The target was a C-type lysozyme inhibitor domain-containing protein from Alphaproteobacteria, possibly just one domain of it.

Target sequence: MRTPEIRSLFQNALLLAAASYLLAGCDELTRFTQERYECGNNPNGLVEIDFREFKKGSEAAVTFTDETIKMPIIESSDERFTLASQGLIVRVDRGSGTIRLTRGTSYRNVKCKKSKFRM

Starting nanobody, numbered sequentially along the chain: QVQLVESVGGLVQPGDSLRLSCAASGPNIRIYKVAWFRQVPGKEREFVSHILDNGTTYYADSVEGRFTISRDSAKRTVYLQMNTLAPEDTAAYYCAAVYRDLDSDDPDDFKWSWGQGTLVTVSS

Predicted structure:
Amino acid sequence: MRTPEIRSLFQNALLLAAASYLLAGCDELTRFTQERYECGNNPNGLVEIDFREFKKGSEAAVTFTDETIKMPIIESSDERFTLASQGLIVRVDRGSGTIRLTRGTSYRNVKCKKSKFRM
Amino acid sequence: QVQLVESVGGLVQPGDSLRLSCAASGPNIRIYKVAWFRQVPGKEREFVSHILDNGTTYYADSVEGRFTISRDSAKRTVYLQMNTLAPEDTAAYYCAAVYRDLDSDDPDDFKWSWGQGTLVTVSS
């Protein structure tokens, strides 16, 4: 509870400090969100894609039944991630969880379950 | 379609340096990634390095510290500077690009294109 004198001088400072803390906290949480795409049994052997950072140039872990590949994000938007490495292109639809694996002229769609994590 | 032309490789001695270039051409394209791979006959193609259109680079452990990838965006050319070459670096070197055709209506229509390869031989 604030007295009128404290309210007139410190109220503005406390409100500014409190707003700053809240805004900083929200920004930090948003930047550290993780997205994981878990894929059930499918003919392509795709098990999981794990995004720990969302910016172009960061890597996502793409796990197949026999290996995990670190693939760079070459495009990132609210709707899509696109990964490309070793002749493979992986397109992630962030809304539906549909993953398109493209190699050469062939592609396969894999439906995966999206999970979001706040870190 | 994008066409990739690697520079002529060479025969060098251990400890030497060599610079490869990869020039990309094609009407109305945008290149998002250029990568170098290398292949010894009878073995699988091995990743060497890549550079993204935002300048981010990455190197295989076997070449980090010795090789440097760089880009001249104005000339659509990517370079691989190879220093302190060893016999183990002997391979056919391939550049590859991930690109999009700007005439396409699909903003997610990314494709790979590959160069023909150039031989680098490091012999004592």

All the structures and binding effects here were computed rather than measured, and they may be mistaken.

We began in the nanobody's CDR3 with D108Q, and computed binding went down. The aspartate had packed against target R80 and R91 and formed a salt bridge with R80, whereas glutamine made only a hydrogen bond to R80. Salt bridges appeared elsewhere, from binder R100 to target E75 and from binder D109 to target R91, but apparently did not make up for the lost charge.

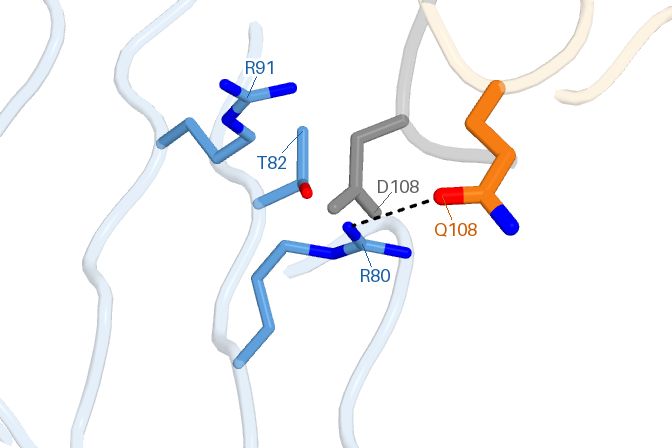
D108Q beside target R80, T82 and R91, with the old side chain gray, the new one orange and the target's residues blue. Throughout, dashed lines are the polar contacts of just the one model drawn; some don't hold up in repeat predictions, and the text doesn't count them.

K33P, in CDR1, sent computed binding sharply down. Proline touched target I74, but the lysine's hydrogen bond to the backbone of target A84 was gone, as was the one from binder N54 to the backbone of target K56. Proline is short and restricts the backbone, so it may also have strained the loop.

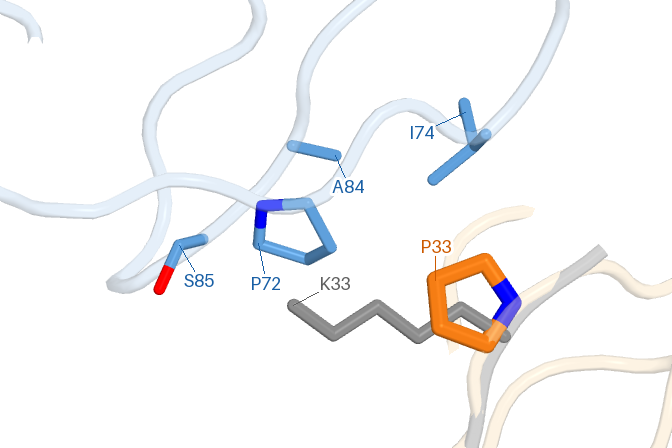
K33P with target P72, I74, A84 and S85.

With D106Y, in CDR3, computed binding went up. The aspartate had only grazed target R100, and the tyrosine made no lasting contact with the target. Binder R30 moved away from the like-charged target K56, and the two salt bridges seen with D108Q appeared again, while binder N54 lost its hydrogen bond and binder D108 its packing on target R80. These mixed changes gave no clear explanation. This design became the parent sequence, the one against which further swaps were compared.

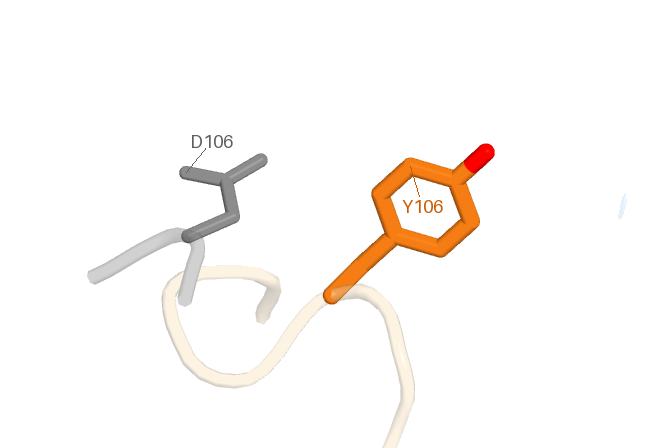
D106Y, with the old binder laid onto the new pose and no target residue close enough to draw.

Back in CDR1, K33Y raised computed binding. Lysine had lain against target I74 and hydrogen-bonded to the A84 backbone. Tyrosine gave up that bond but covered both P72 and I74. Binder L52 also settled onto I74, and binder V98 shifted from target A84 to I74 and I89. Fuller burial of this hydrophobic patch was the likely benefit, and the swap joined the parent sequence.

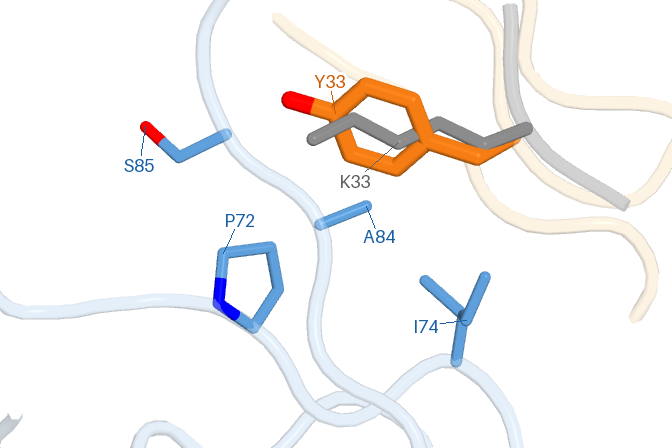
K33Y with target P72, I74, A84 and S85.

Computed binding fell with D108S. In the parent sequence, this CDR3 aspartate formed a salt bridge with target R80, despite lying near the acidic target E75. Serine instead packed against target R91 and hydrogen-bonded to it. As with glutamine, a neutral hydrogen bond seemed a poor substitute for a charge beside these arginines.

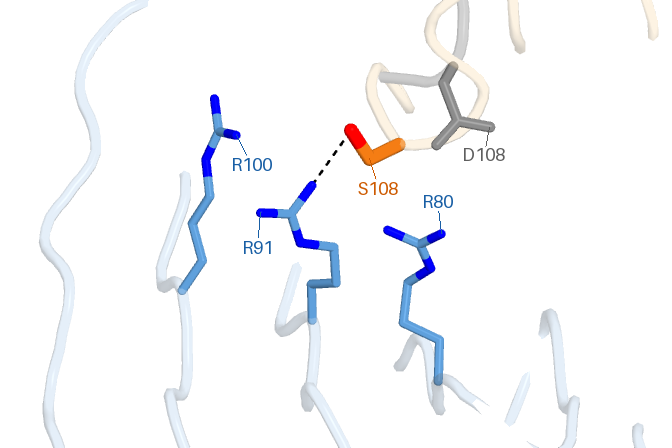
D108S with target R80, R91 and R100.

The CDR2 swap Y58K brought computed binding up. The tyrosine had hardly reached target E59, while lysine packed against it and formed a salt bridge. A flexible, positive side chain plausibly suited that carboxylate better than a ring did. The parent sequence now carried D106Y+K33Y+Y58K.

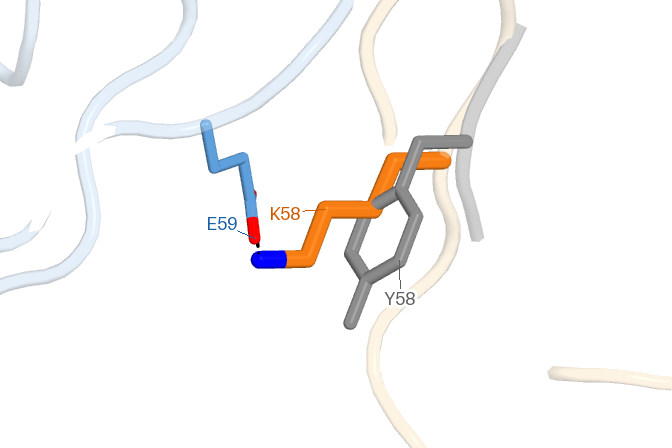
Y58K with target E59.

R100G, in the binder's CDR3, lowered computed binding. The arginine had formed a salt bridge with target E75 while sitting close to the positive target R80, and glycine kept no steady contact. The attraction had apparently been worth more than the repulsion cost, though glycine may also have loosened the loop.

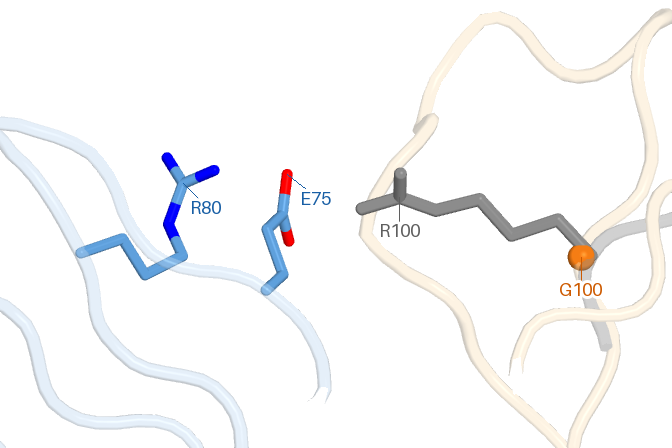
The binder swap R100G with target E75 and R80.

L52I, in CDR2, left computed binding about level, and the parent sequence kept its leucine. Leucine had packed against target K56 and I74, and isoleucine retained only K56. A hydrophobic side chain of the same size seemed acceptable here, even without the I74 contact.

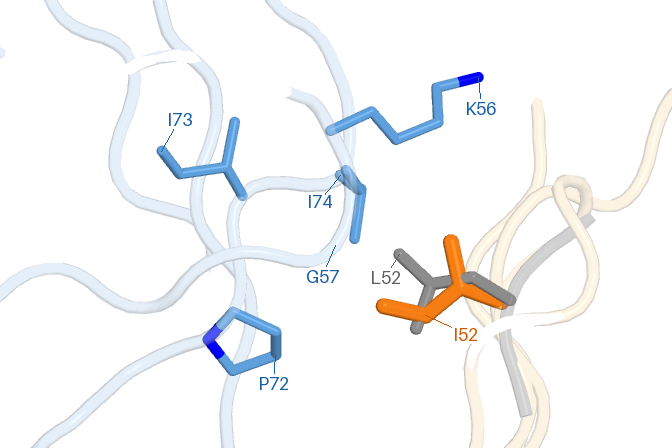
L52I with target K56, G57, P72, I73 and I74.

Two residues along, N54D took computed binding down. Asparagine had rested against target K56 and hydrogen-bonded to its backbone. Aspartate scarcely touched that lysine despite their opposite charges, and binder L52 lost its contact with target I74. The amide probably mattered because it can donate a hydrogen bond, which a carboxylate cannot.

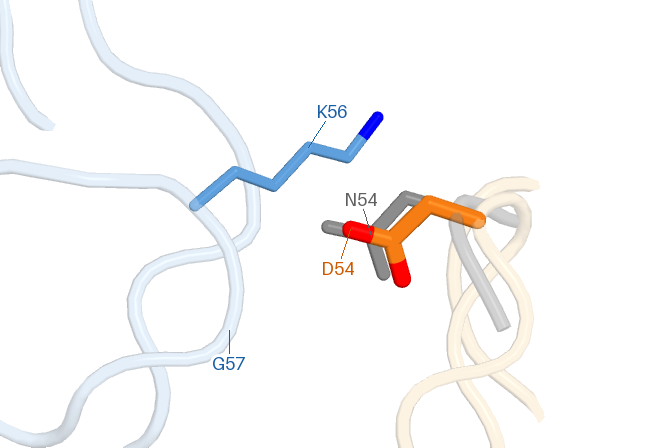
N54D with target K56 and G57.

A large drop in computed binding followed L52Y. Where leucine had bridged target K56 and I74, tyrosine left K56 and lay against G57, P72 and I74. Since isoleucine had been tolerated, the ring was probably too bulky to let CDR2 sit as before.

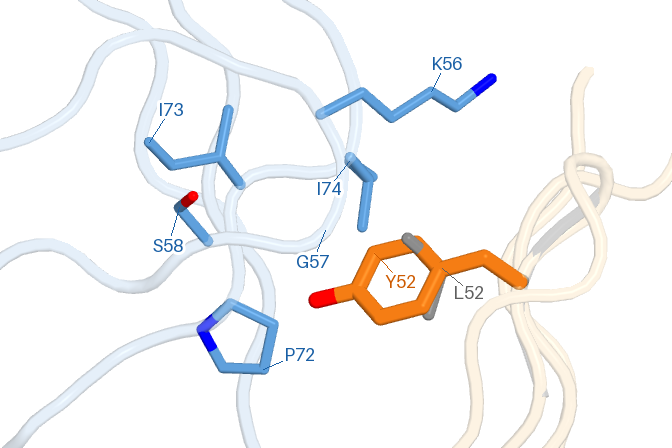
L52Y with target K56, G57, S58, P72, I73 and I74, the old binder laid onto the new pose.

Computed binding hardly moved with Y32F, in CDR1, and the swap was not kept. Both rings merely brushed target K56 and I74, so the hydroxyl appeared to contribute little.

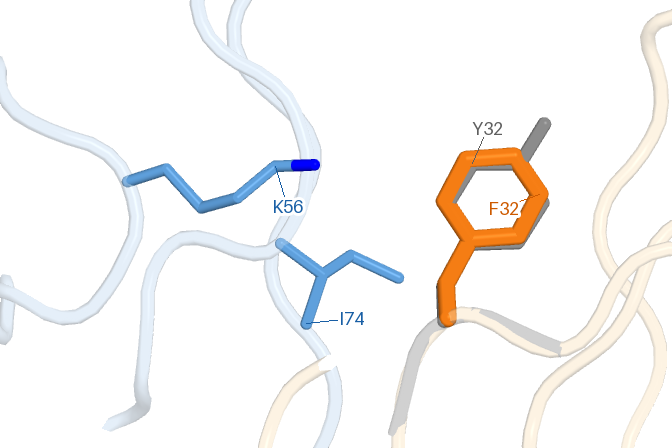
Y32F with target K56 and I74.

With L52W, computed binding went far down. Tryptophan kept the leucine's partners, target K56 and I74, and added G57, P72 and I73. However, binder Y33 lost its packing on P72 and I74, and binder H50 lost P72. The large ring seemed to win its contacts by displacing its neighbours, which fitted the idea of limited room at this position.

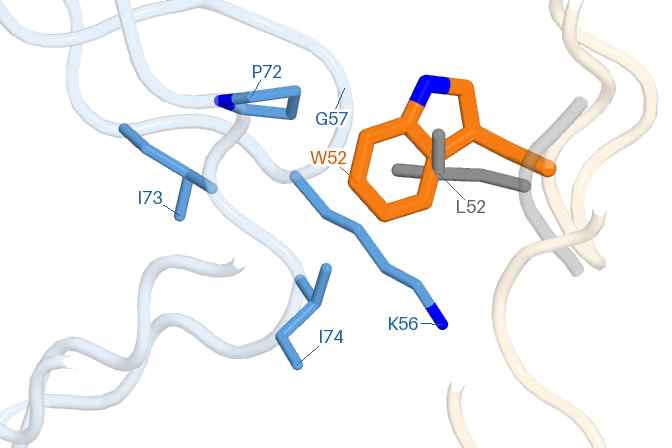
L52W with target K56, G57, P72, I73 and I74.

W112I, in CDR3, cut computed binding steeply. Tryptophan had lain along the whole target stretch from A84 to I89 and hydrogen-bonded to the backbone of L88. Isoleucine reached only G87, L88 and I89 and made no such bond, while binder V98 slipped from target I89 to A84. Hydrophobic character alone was evidently not enough.

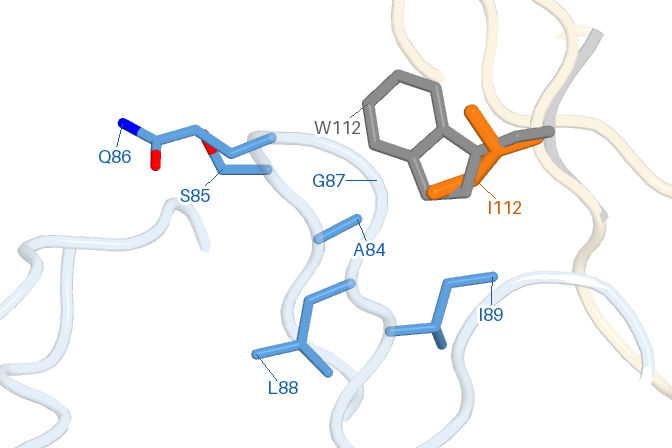
W112I with target A84 through I89.

In CDR1, Y33E drove computed binding a long way down. Glutamate made only glancing contact with target P72, I74 and A84, where tyrosine had packed on the first two. Binder L52 and V98 both came off I74, and binder W112 lost target Q86. A carboxylate probably suited this hydrophobic patch badly, since it would have to shed water with no positive partner in reach.

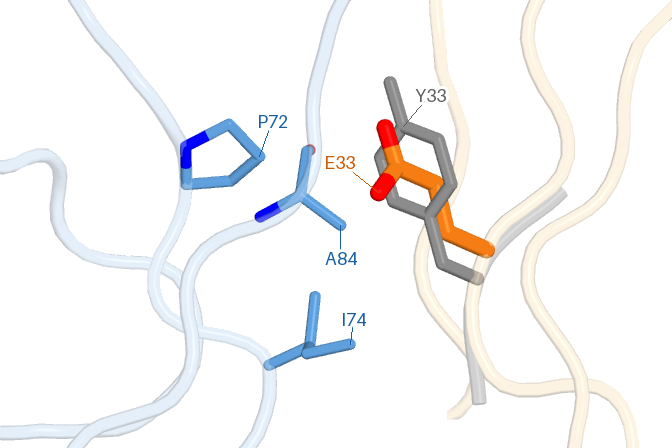
Y33E with target P72, I74 and A84.

Computed binding went down with W112H. In place of tryptophan's broad packing and its bond to the target L88 backbone, histidine touched only G87 and hydrogen-bonded to that residue's backbone. Binder V98 again left target I89 for A84. The loss was milder than with isoleucine, perhaps because a backbone hydrogen bond survived, but the small ring covered little of the loop.

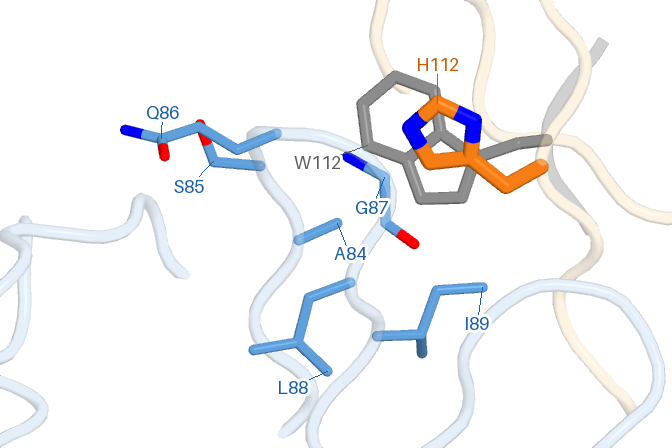
W112H with target A84 through I89.

Y33M made little difference to computed binding, so tyrosine stayed. Methionine packed on target A84 instead of P72 and I74, and binder V98 moved from I74 and I89 to A84 too. A ring was therefore not essential. Taken with lysine, proline and glutamate, this suggested that the position suited a long, uncharged, largely nonpolar side chain, which could pack in more than one way.

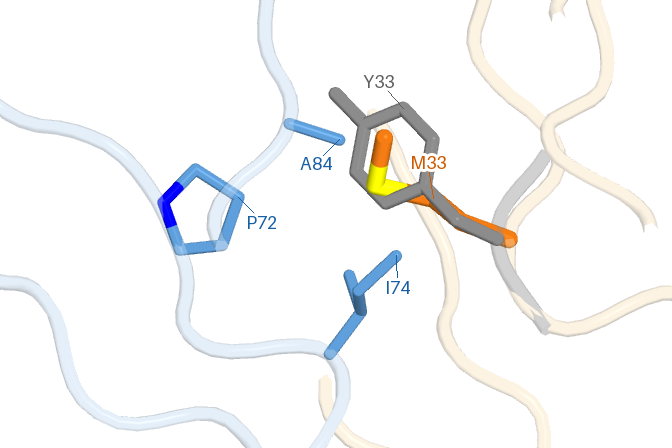
Y33M with target P72, I74 and A84.

In CDR2, N54R reduced computed binding. Arginine still packed against target K56, but it lost asparagine's hydrogen bond to the backbone and brought a positive charge near the lysine. Binder L52 again came off target I74. Both charges had now fared worse here, pointing to the value of the small amide and its backbone bond.

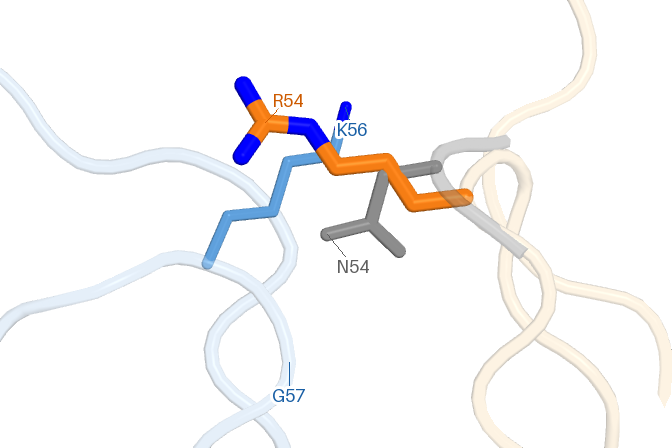
N54R with target K56 and G57.

T56R, also in CDR2, held computed binding roughly steady and was not carried forward. Arginine packed on target G57 just as threonine had. Its charge came near target K55 at no evident cost, perhaps because the side chain stayed exposed to water.

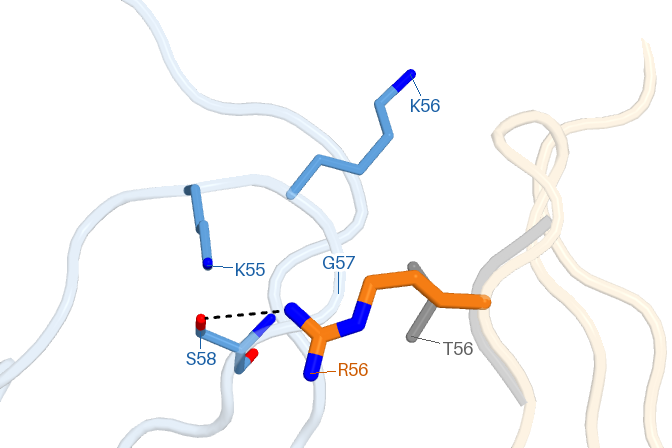
T56R with target K55, K56, G57 and S58.

The best design overall was K33Y+Y58K+D106Y. Its computed binding was far above that of the starting nanobody, and its interface was predicted with confidence.

Final sequence: QVQLVESVGGLVQPGDSLRLSCAASGPNIRIYYVAWFRQVPGKEREFVSHILDNGTTKYADSVEGRFTISRDSAKRTVYLQMNTLAPEDTAAYYCAAVYRDLDSDYPDDFKWSWGQGTLVTVSS

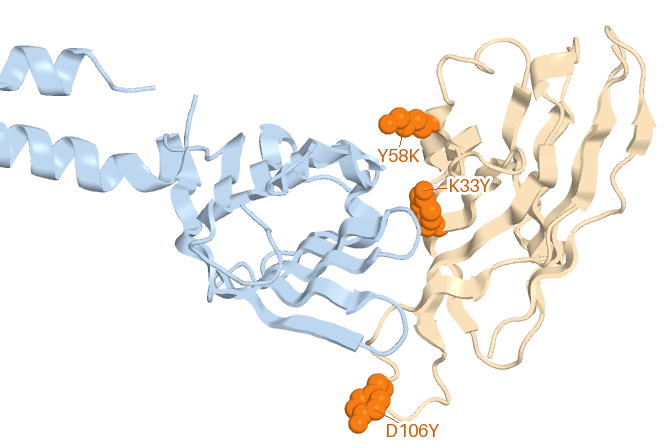
The whole final complex, with the target pale blue, the binder pale orange and the side chains that differ from the start as orange spheres.

So what did this target want from a binder? The predictions favored close nonpolar packing over target P72, I74 and I89, supplied by binder Y33, H50, L52, V98 and F110, although H50, V98 and F110 were never swapped. Position 33 did best with tyrosine or methionine, and position 52 with a medium aliphatic side chain, leucine or isoleucine. Along target A84 to I89, the predictions favored tryptophan at binder position 112, offering both a broad face and a hydrogen bond to the backbone.

Around that core, they favored matched polar partners: binder N54 for the backbone of target K56, with binder D53 pairing with its charge, binder K58 for target E59, and binder R100 for target E75. Aspartate at binder position 108, near target R80, beat both neutral replacements, though it was not among the final model's main contacts. Tyrosine at 106 helped for reasons that remained unclear, and positions 32 and 56 tolerated the one swap each received.

The changes to avoid, by these predictions, were proline or glutamate at 33, large rings at 52, either charge at 54, smaller side chains at 112, and removal of the charge at 100 or 108.